A binder for this site on the DRTGG domain-containing protein from Mesoaciditogaceae has to cover a chemically mixed surface. Leucine, isoleucine, valine and alanine side chains lie on helices among hydroxyls, charges and exposed loop backbone, and the problem is to bury the nonpolar carbon without stranding the polar groups beside it.

Target sequence: MLLSEITRIVEGKALWNFDDKDCDVCGATDMLSELLAVGRDGMLLISGMATSQLIKTADIVGVGGILIVRGKNIPEEMIELAKKYDIPLISTKLVMFTACGRLFCSGLSDINGTRFGY

Starting design, an 89-residue helical minibinder: SSSRKEFFIKKIRNSSPEEIKDTVKVIIEIIEEFGKDLDEDDKEKVAKLVKKLQKAYKKYEDSDDDKDDRDDVLKHLLEIIKFMKKAHQ

Folding the sequences together gives this model.
Amino acid sequence: MLLSEITRIVEGKALWNFDDKDCDVCGATDMLSELLAVGRDGMLLISGMATSQLIKTADIVGVGGILIVRGKNIPEEMIELAKKYDIPLISTKLVMFTACGRLFCSGLSDINGTRFGY
Amino acid sequence: SSSRKEFFIKKIRNSSPEEIKDTVKVIIEIIEEFGKDLDEDDKEKVAKLVKKLQKAYKKYEDSDDDKDDRDDVLKHLLEIIKFMKKAHQ
């Protein structure tokens, strides 16, 4: 699913001008240890953590894009670091459950390949 | 998984010395914070894993980007990731 389509589904906003790309796998966590342990390269990371440390950890894992939930204020430093690492960064006012639910029901898989209706 | 391990290996092998320094710093910060909520036996394992990584990194730092020392840093980074994966099962 293209990041532009993901952005529309979650009523989100792109935080910088990144190239459109596919993410087919989602992982949702607020724990950096969990992201490092079970995160997958190319996945969409869904998180409520609006920090530069999230961006640094996402780069280590090879995350394909980041969706920040709950309308968090996104620090300029975090946006600049996302640009530096070429990591797509999207925000939404939706809470994590609603963002995850919409994306899962739209056909994205979890980190284990589980999809809605399968 | 094997694809994730392969991605991380490739990333570290292609990293600059500064990128390796930043990666080591980030991973130590993560495992030390995670370790605060573990039992005494697992806290000791965390301390040993961090100490081994710090020793490997110091040797690498002193070596002007030696490939064998870089691979030793990579080995210890993978051990930390494996520990955290088991702890999150």
């Amino acid at each position: 699913m293209l990041l532009s389509e993901i952005t529309r589904i979650v009523e989100g906003k792109a935080l910088w001008n990144f190239d459109d790309k596919d993410c087919d796998v989602c992982g949702a966590t607020d724990m950096l240890s969990e992201l490092l342990a079970v995160g997958r390269d190319g996945m969409l990371l869904i998180s409520g953590m609006a920090t530069s440390q999230l961006i640094k950890t996402a780069d280590i894992v090879g995350v394909g894009g980041i969706l920040i939930v709950r309308g968090k204020n996104i620090p300029e430093e975090m946006i600049e670091l996302a640009k530096k690492y070429d990591i797509p960064l999207i925000s939404t006012k939706l809470v994590m459950f609603t963002a995850c639910g919409r994306l899962f029901c739209s056909g994205l898989s979890d980190i284990n390949g589980t999809r809605f209706g399968y | 998984s094997s694809s994730r391990k392969e991605f991380f290996i490739k990333k570290i092998r292609n990293s600059s010395p500064e990128e390796i320094k930043d990666t080591v710093k980030v991973i130590i910060e993560i495992i030390e914070e995670f370790g605060k909520d573990l039992d005494e036996d697992d806290k000791e394992k965390v301390a040993k894993l961090v100490k081994k990584l710090q020793k490997a990194y110091k040797k690498y730092e002193d070596s002007d980007d030696d490939k064998d020392d870089r691979d030793d840093v990579l080995k210890h980074l993978l051990e930390i990731i494996k520990f955290m994966k088991k702890a999150h099962q």

All structures and binding outcomes here are computed, and none is measured experimentally. In each round a script applies a mutation to the running best.

## Round 1: F34Q

Phe34, on helix 2 of the binder, rests against target Ser33. With glutamine in its place, the design is predicted to bind far worse, and the starting design stays the running best.

Gln34 still reaches Ser33. Elsewhere, binder Lys85 meets target Ala37 and binder Ile81 leaves target Leu36. The contacts hardly explain so large a drop, but a flexible polar amide probably covers this surface less well than a ring.

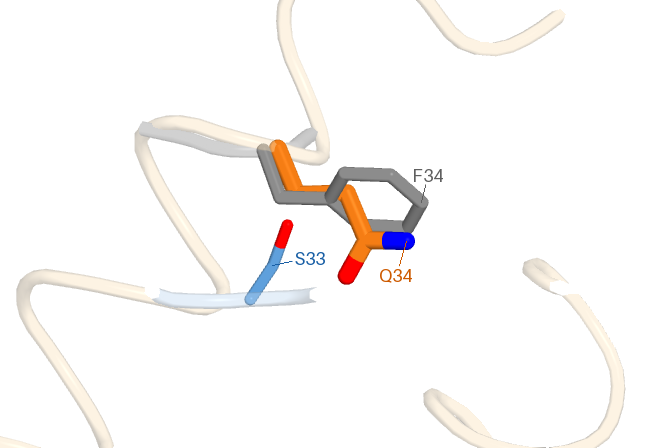
F34Q beside target Ser33, with the old side chain in gray, the new one in orange and the target in blue. These views use one predicted model apiece and draw its polar contacts as dashes; the text follows the consensus of the predictions, so the two can differ.

## Round 2: I30V

Binder Ile30, also on helix 2, sits among target Leu32, Ser33, Leu36 and Thr57. Trimming it to valine leaves the modelled interaction about the same, so isoleucine stays.

Val30 loses Thr57 and keeps the others, while binder Phe34 picks up target Met31 amid other small shifts. A shorter branched hydrophobe apparently does much the same job.

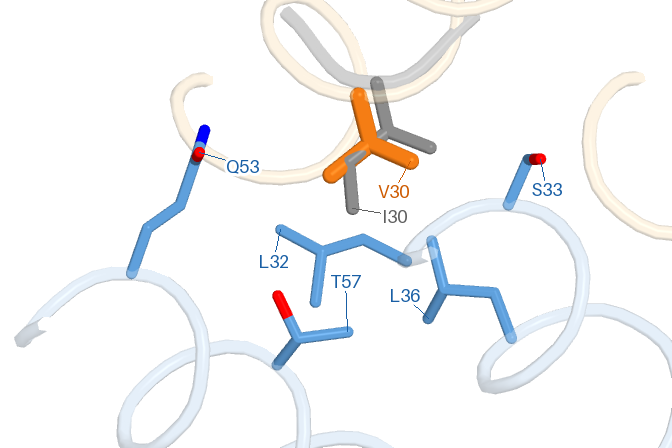
I30V among target Leu32, Ser33, Leu36, Gln53 and Thr57.

## Round 3: F7Y

On binder helix 1, Phe7 lies against target Asp41, Val61 and Gly62. The tyrosine variant is about level by the score and is not kept. Its ring touches the same residues, and the added hydroxyl finds no hydrogen bond on the target.

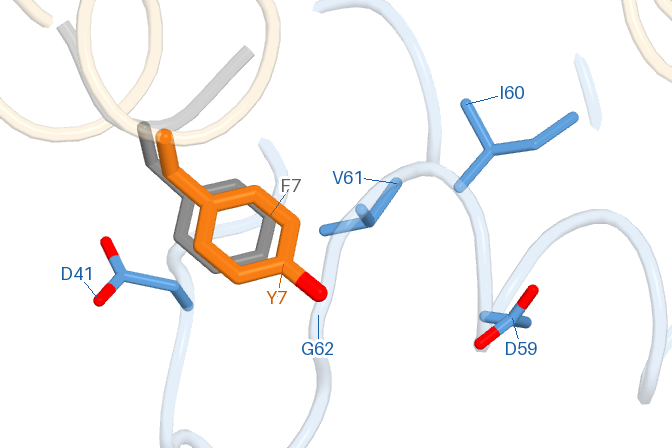
F7Y with target Asp41, Asp59, Ile60, Val61 and Gly62.

## Round 4: M84F

Met84, on binder helix 4, contacts target Ser33 and Leu36. With phenylalanine here the modelled interaction gets stronger, and this design becomes the running best.

Phe84 keeps those partners and extends to target Ala37, although binder Ile81 loses touch with Leu36. The likely advantage is a broad, rigid, nonpolar face that covers more of the target helix and has less flexibility to give up than methionine.

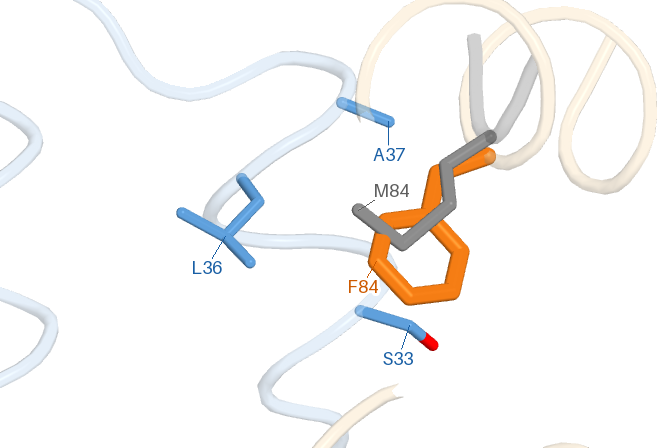
M84F against target Ser33, Leu36 and Ala37.

## Round 5: R4Q

In the running best, Arg4 on binder helix 1 hydrogen-bonds to the backbone of target Val38 and lies along Val38, Gly39 and Arg40. The glutamine variant is predicted to bind better, so R4Q is carried forward with M84F.

Gln4 hydrogen-bonds to target Arg40 and to the backbone of Leu36 and Gly39. Binder Lys85 also gains a bond to the backbone of target Ala37. An amide can both donate and accept, which plausibly suits this junction of helix and loop, and it removes a positive charge from beside Arg40.

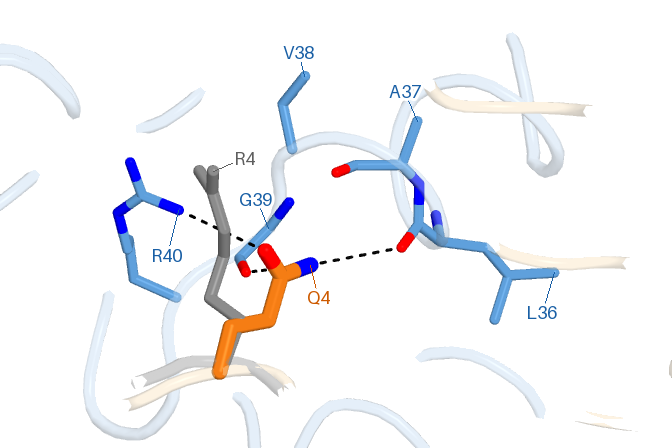
R4Q beside the target stretch from Leu36 to Arg40.

## Round 6: K85A

Lys85, on binder helix 4, touches target Ala37 as well as bonding to its backbone. Cutting it back to alanine makes no clear difference to predicted binding, and lysine is retained.

Ala85 only grazes Ala37. Meanwhile binder Gln4 trades its backbone bond at target Gly39 for others at Asp41 and Val61. Either the lysine contributes little or this rearrangement compensates.

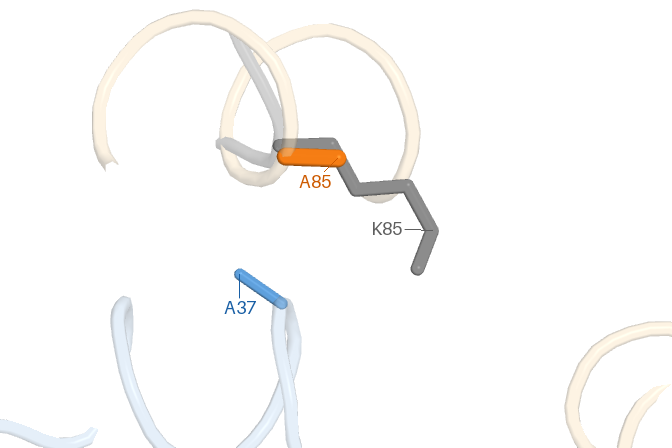
K85A next to target Ala37.

## Round 7: I30V

Valine is tried again, now with Gln4 and Phe84 in the binder, where Ile30 still touches target Leu32, Ser33, Leu36 and Thr57. By the score the designs are roughly equal, and the running best stands. The Thr57 contact disappears as before, suggesting that it is dispensable in both backgrounds.

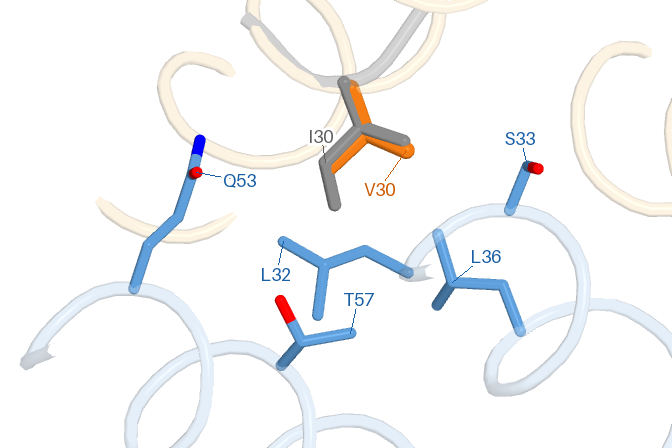
I30V with target Leu32, Ser33, Leu36, Gln53 and Thr57 around it.

## Round 8: E29A

Glu29, on binder helix 2, hydrogen-bonds to target Gln53. The modelled interaction holds steady with alanine, which is not adopted. Ala29 loses the bond and scarcely reaches Gln53. Water can probably satisfy these polar groups about as well as they satisfy each other.

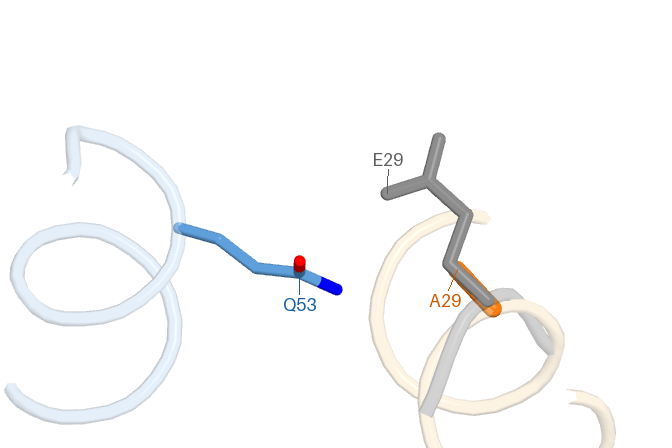
E29A opposite target Gln53.

## Round 9: S1N

Ser1, in the loop at the binder's amino terminus, only brushes target Arg40. With asparagine the design is predicted to bind about as well, and serine stays. Asn1 is just as marginal a neighbour of Arg40, so the position seems too peripheral for this swap to matter.

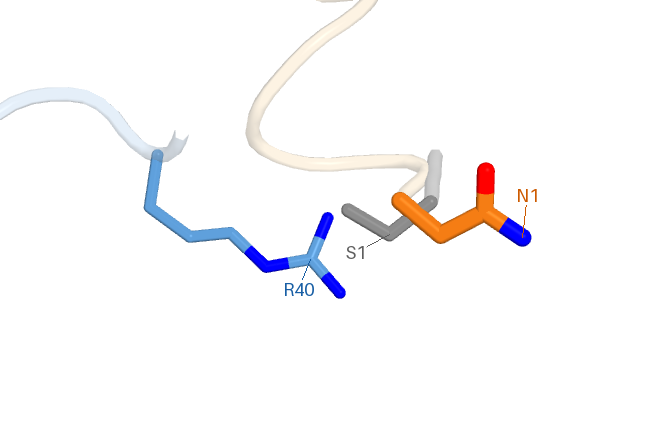
S1N near target Arg40.

## Round 10: F7M

Methionine replaces the binder's Phe7 ring, which covers target Asp41, Val61 and Gly62. The result is inferior by the score and is dropped.

Met7 holds Asp41 and Val61 but loses Gly62, and renewed contact between binder Ile81 and target Leu36 does not rescue the design. Glycine leaves its backbone open to a flat ring, which may be why phenylalanine and tyrosine both serve better here.

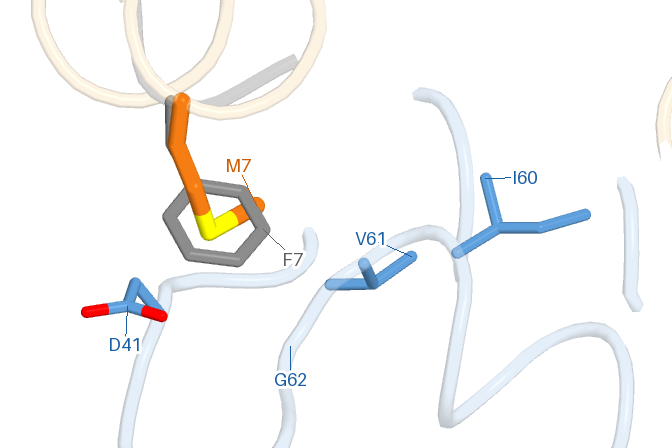
F7M against target Asp41, Ile60, Val61 and Gly62.

## Round 11: F34S

Binder Phe34 now lies across target Met31 as well as Ser33. When it becomes serine, the modelled interaction gets weaker, so phenylalanine remains. Ser34 loses Met31 and makes only glancing contact with Ser33. It is presumably too short and polar to replace the ring's coverage.

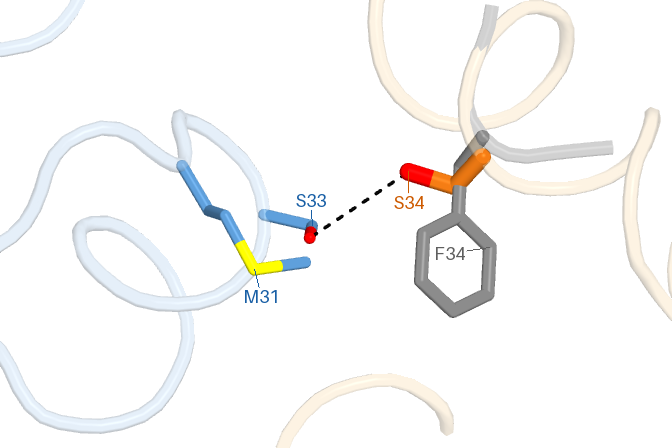
F34S beside target Met31 and Ser33.

## Round 12: F7Y

Tyrosine is tried in the current running best, whose Phe7 contacts target Asp41, Val61 and Gly62. Predicted binding is essentially unchanged, and Phe7 is kept. Tyr7 preserves those contacts, including the one to Gly62 that methionine loses, which supports the idea that the ring is the useful part.

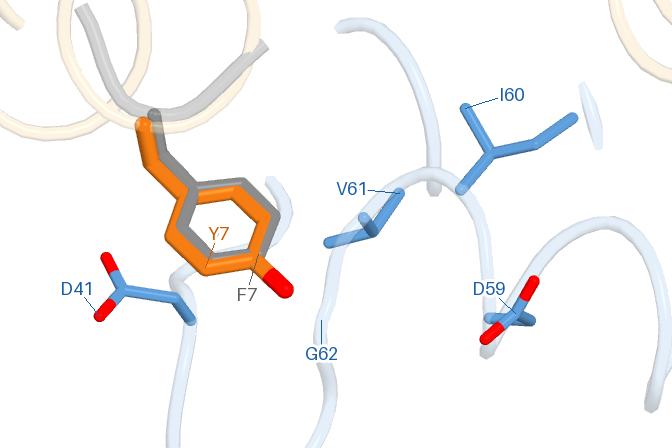
F7Y near target Asp41 and the stretch from Asp59 to Gly62.

## Round 13: F84M

Binder Phe84, which spans target Ser33, Leu36 and Ala37, reverts to methionine. This design is predicted to bind worse and is set aside.

Met84 falls short of Ala37, which also loses its contact with binder His88 and its backbone bond to binder Lys85. Binder Ile27 and Ile81 gain contact with target Leu36 without making up the difference. The ring's advantage thus persists alongside Gln4, perhaps partly by steadying its neighbours on helix 4.

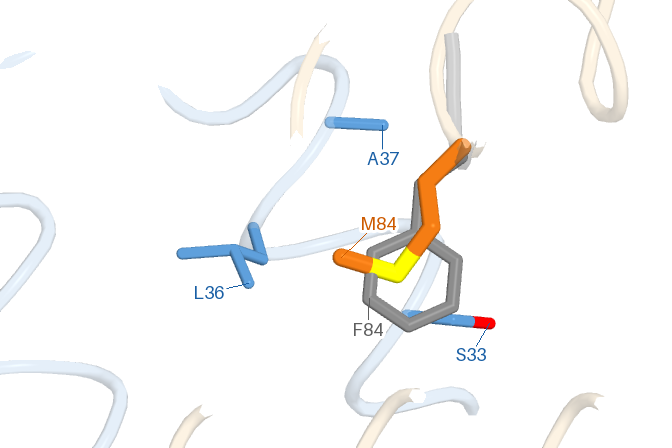
F84M with target Ser33, Leu36 and Ala37.

## Round 14: F84Y

This mutation adds a hydroxyl to binder Phe84, the ring over target Ser33, Leu36 and Ala37. The design is far inferior by the score, and Phe84 stays.

Tyr84 touches the same residues, though binder Lys85 loses its bond to Ala37. That loss is an unlikely explanation alone, since K85A gives it up harmlessly. More plausibly, the hydroxyl is crowded or buried without a partner, though the contacts do not establish this.

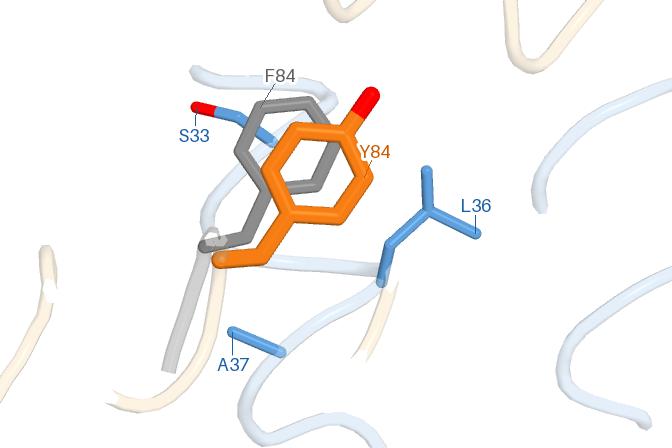
F84Y beside target Ser33, Leu36 and Ala37.

## Round 15: F34G

Glycine removes the whole side chain of binder Phe34, which rests on target Met31 and Ser33. The modelled interaction gets much weaker, leaving the running best as it is.

Gly34 hardly meets Ser33. Binder His88 also loses Met31 and Ser33, including its hydrogen bond to the serine, while binder Ile27 gains target Ile60. The ring may help seat His88, and glycine may also loosen helix 2. Taken with glutamine and serine, this points to a need for nonpolar bulk.

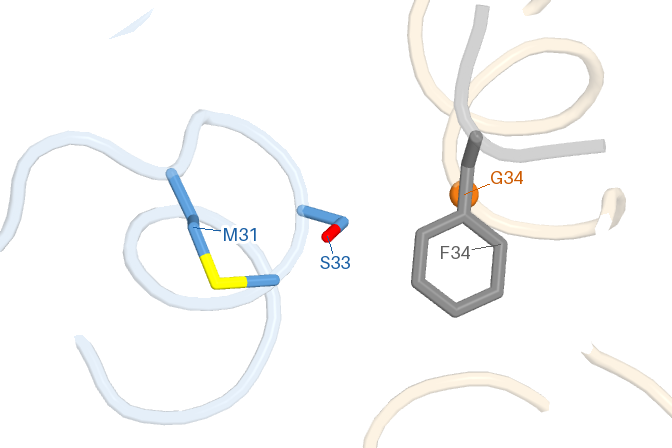
F34G near target Met31 and Ser33.

## Round 16: T23V

Thr23, on binder helix 2, leans on target Ile60. Valine, which swaps its hydroxyl for a methyl, is comparable by the score and is not carried forward. Val23 keeps the Ile60 contact, so their shared branched shape probably matters more than polarity.

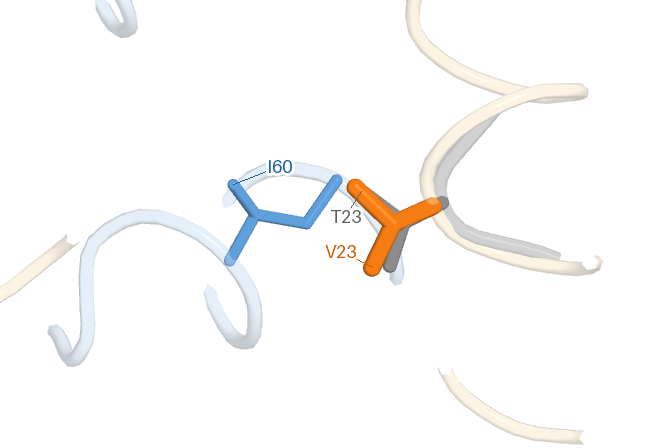
T23V against target Ile60.

## The overall best

The best design is R4Q/M84F. It is predicted to bind better than the starting design, and its interface is modelled with confidence.

Final sequence: SSSQKEFFIKKIRNSSPEEIKDTVKVIIEIIEEFGKDLDEDDKEKVAKLVKKLQKAYKKYEDSDDDKDDRDDVLKHLLEIIKFFKKAHQ

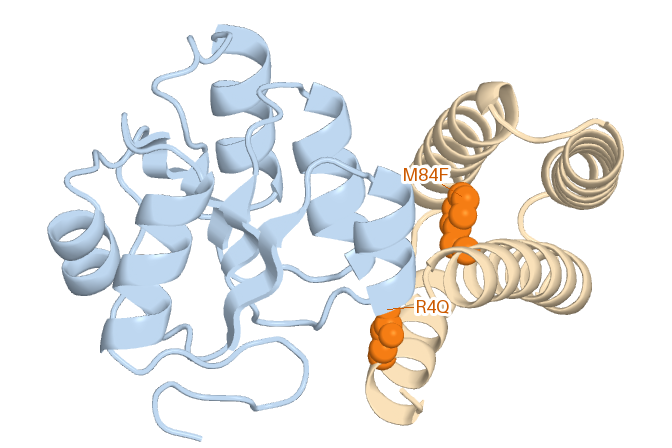
The whole final complex, with the target in pale blue, the binder in pale orange and the R4Q/M84F side chains as orange spheres.

## What this target wants

The predictions favor aromatic rings at binder positions 84, 34 and 7. Phenylalanine is the best residue tried at 84, over target Ser33, Leu36 and Ala37, and at 34, over Met31 and Ser33. Position 7, against target Asp41, Val61 and Gly62, accepts phenylalanine or tyrosine. At position 4 they favor a neutral amide that can bond to target Arg40 and nearby backbone.

Binder position 30 takes isoleucine or valine and position 23 threonine or valine, while the mutations tried at 1, 29 and 85 have little predicted effect. In the model, binder Phe8 also covers target Ile60, Lys11 forms a salt bridge with target Asp59, and His88 bonds to target Ser33 and the Glu34 backbone, but no mutation tests their worth.

The predictions argue against glutamine, serine or glycine at 34, methionine at 7 or 84, and arginine at 4. They strongly disfavor tyrosine at 84, so a hydroxyl tolerated on one interface ring should not be assumed to fit on another.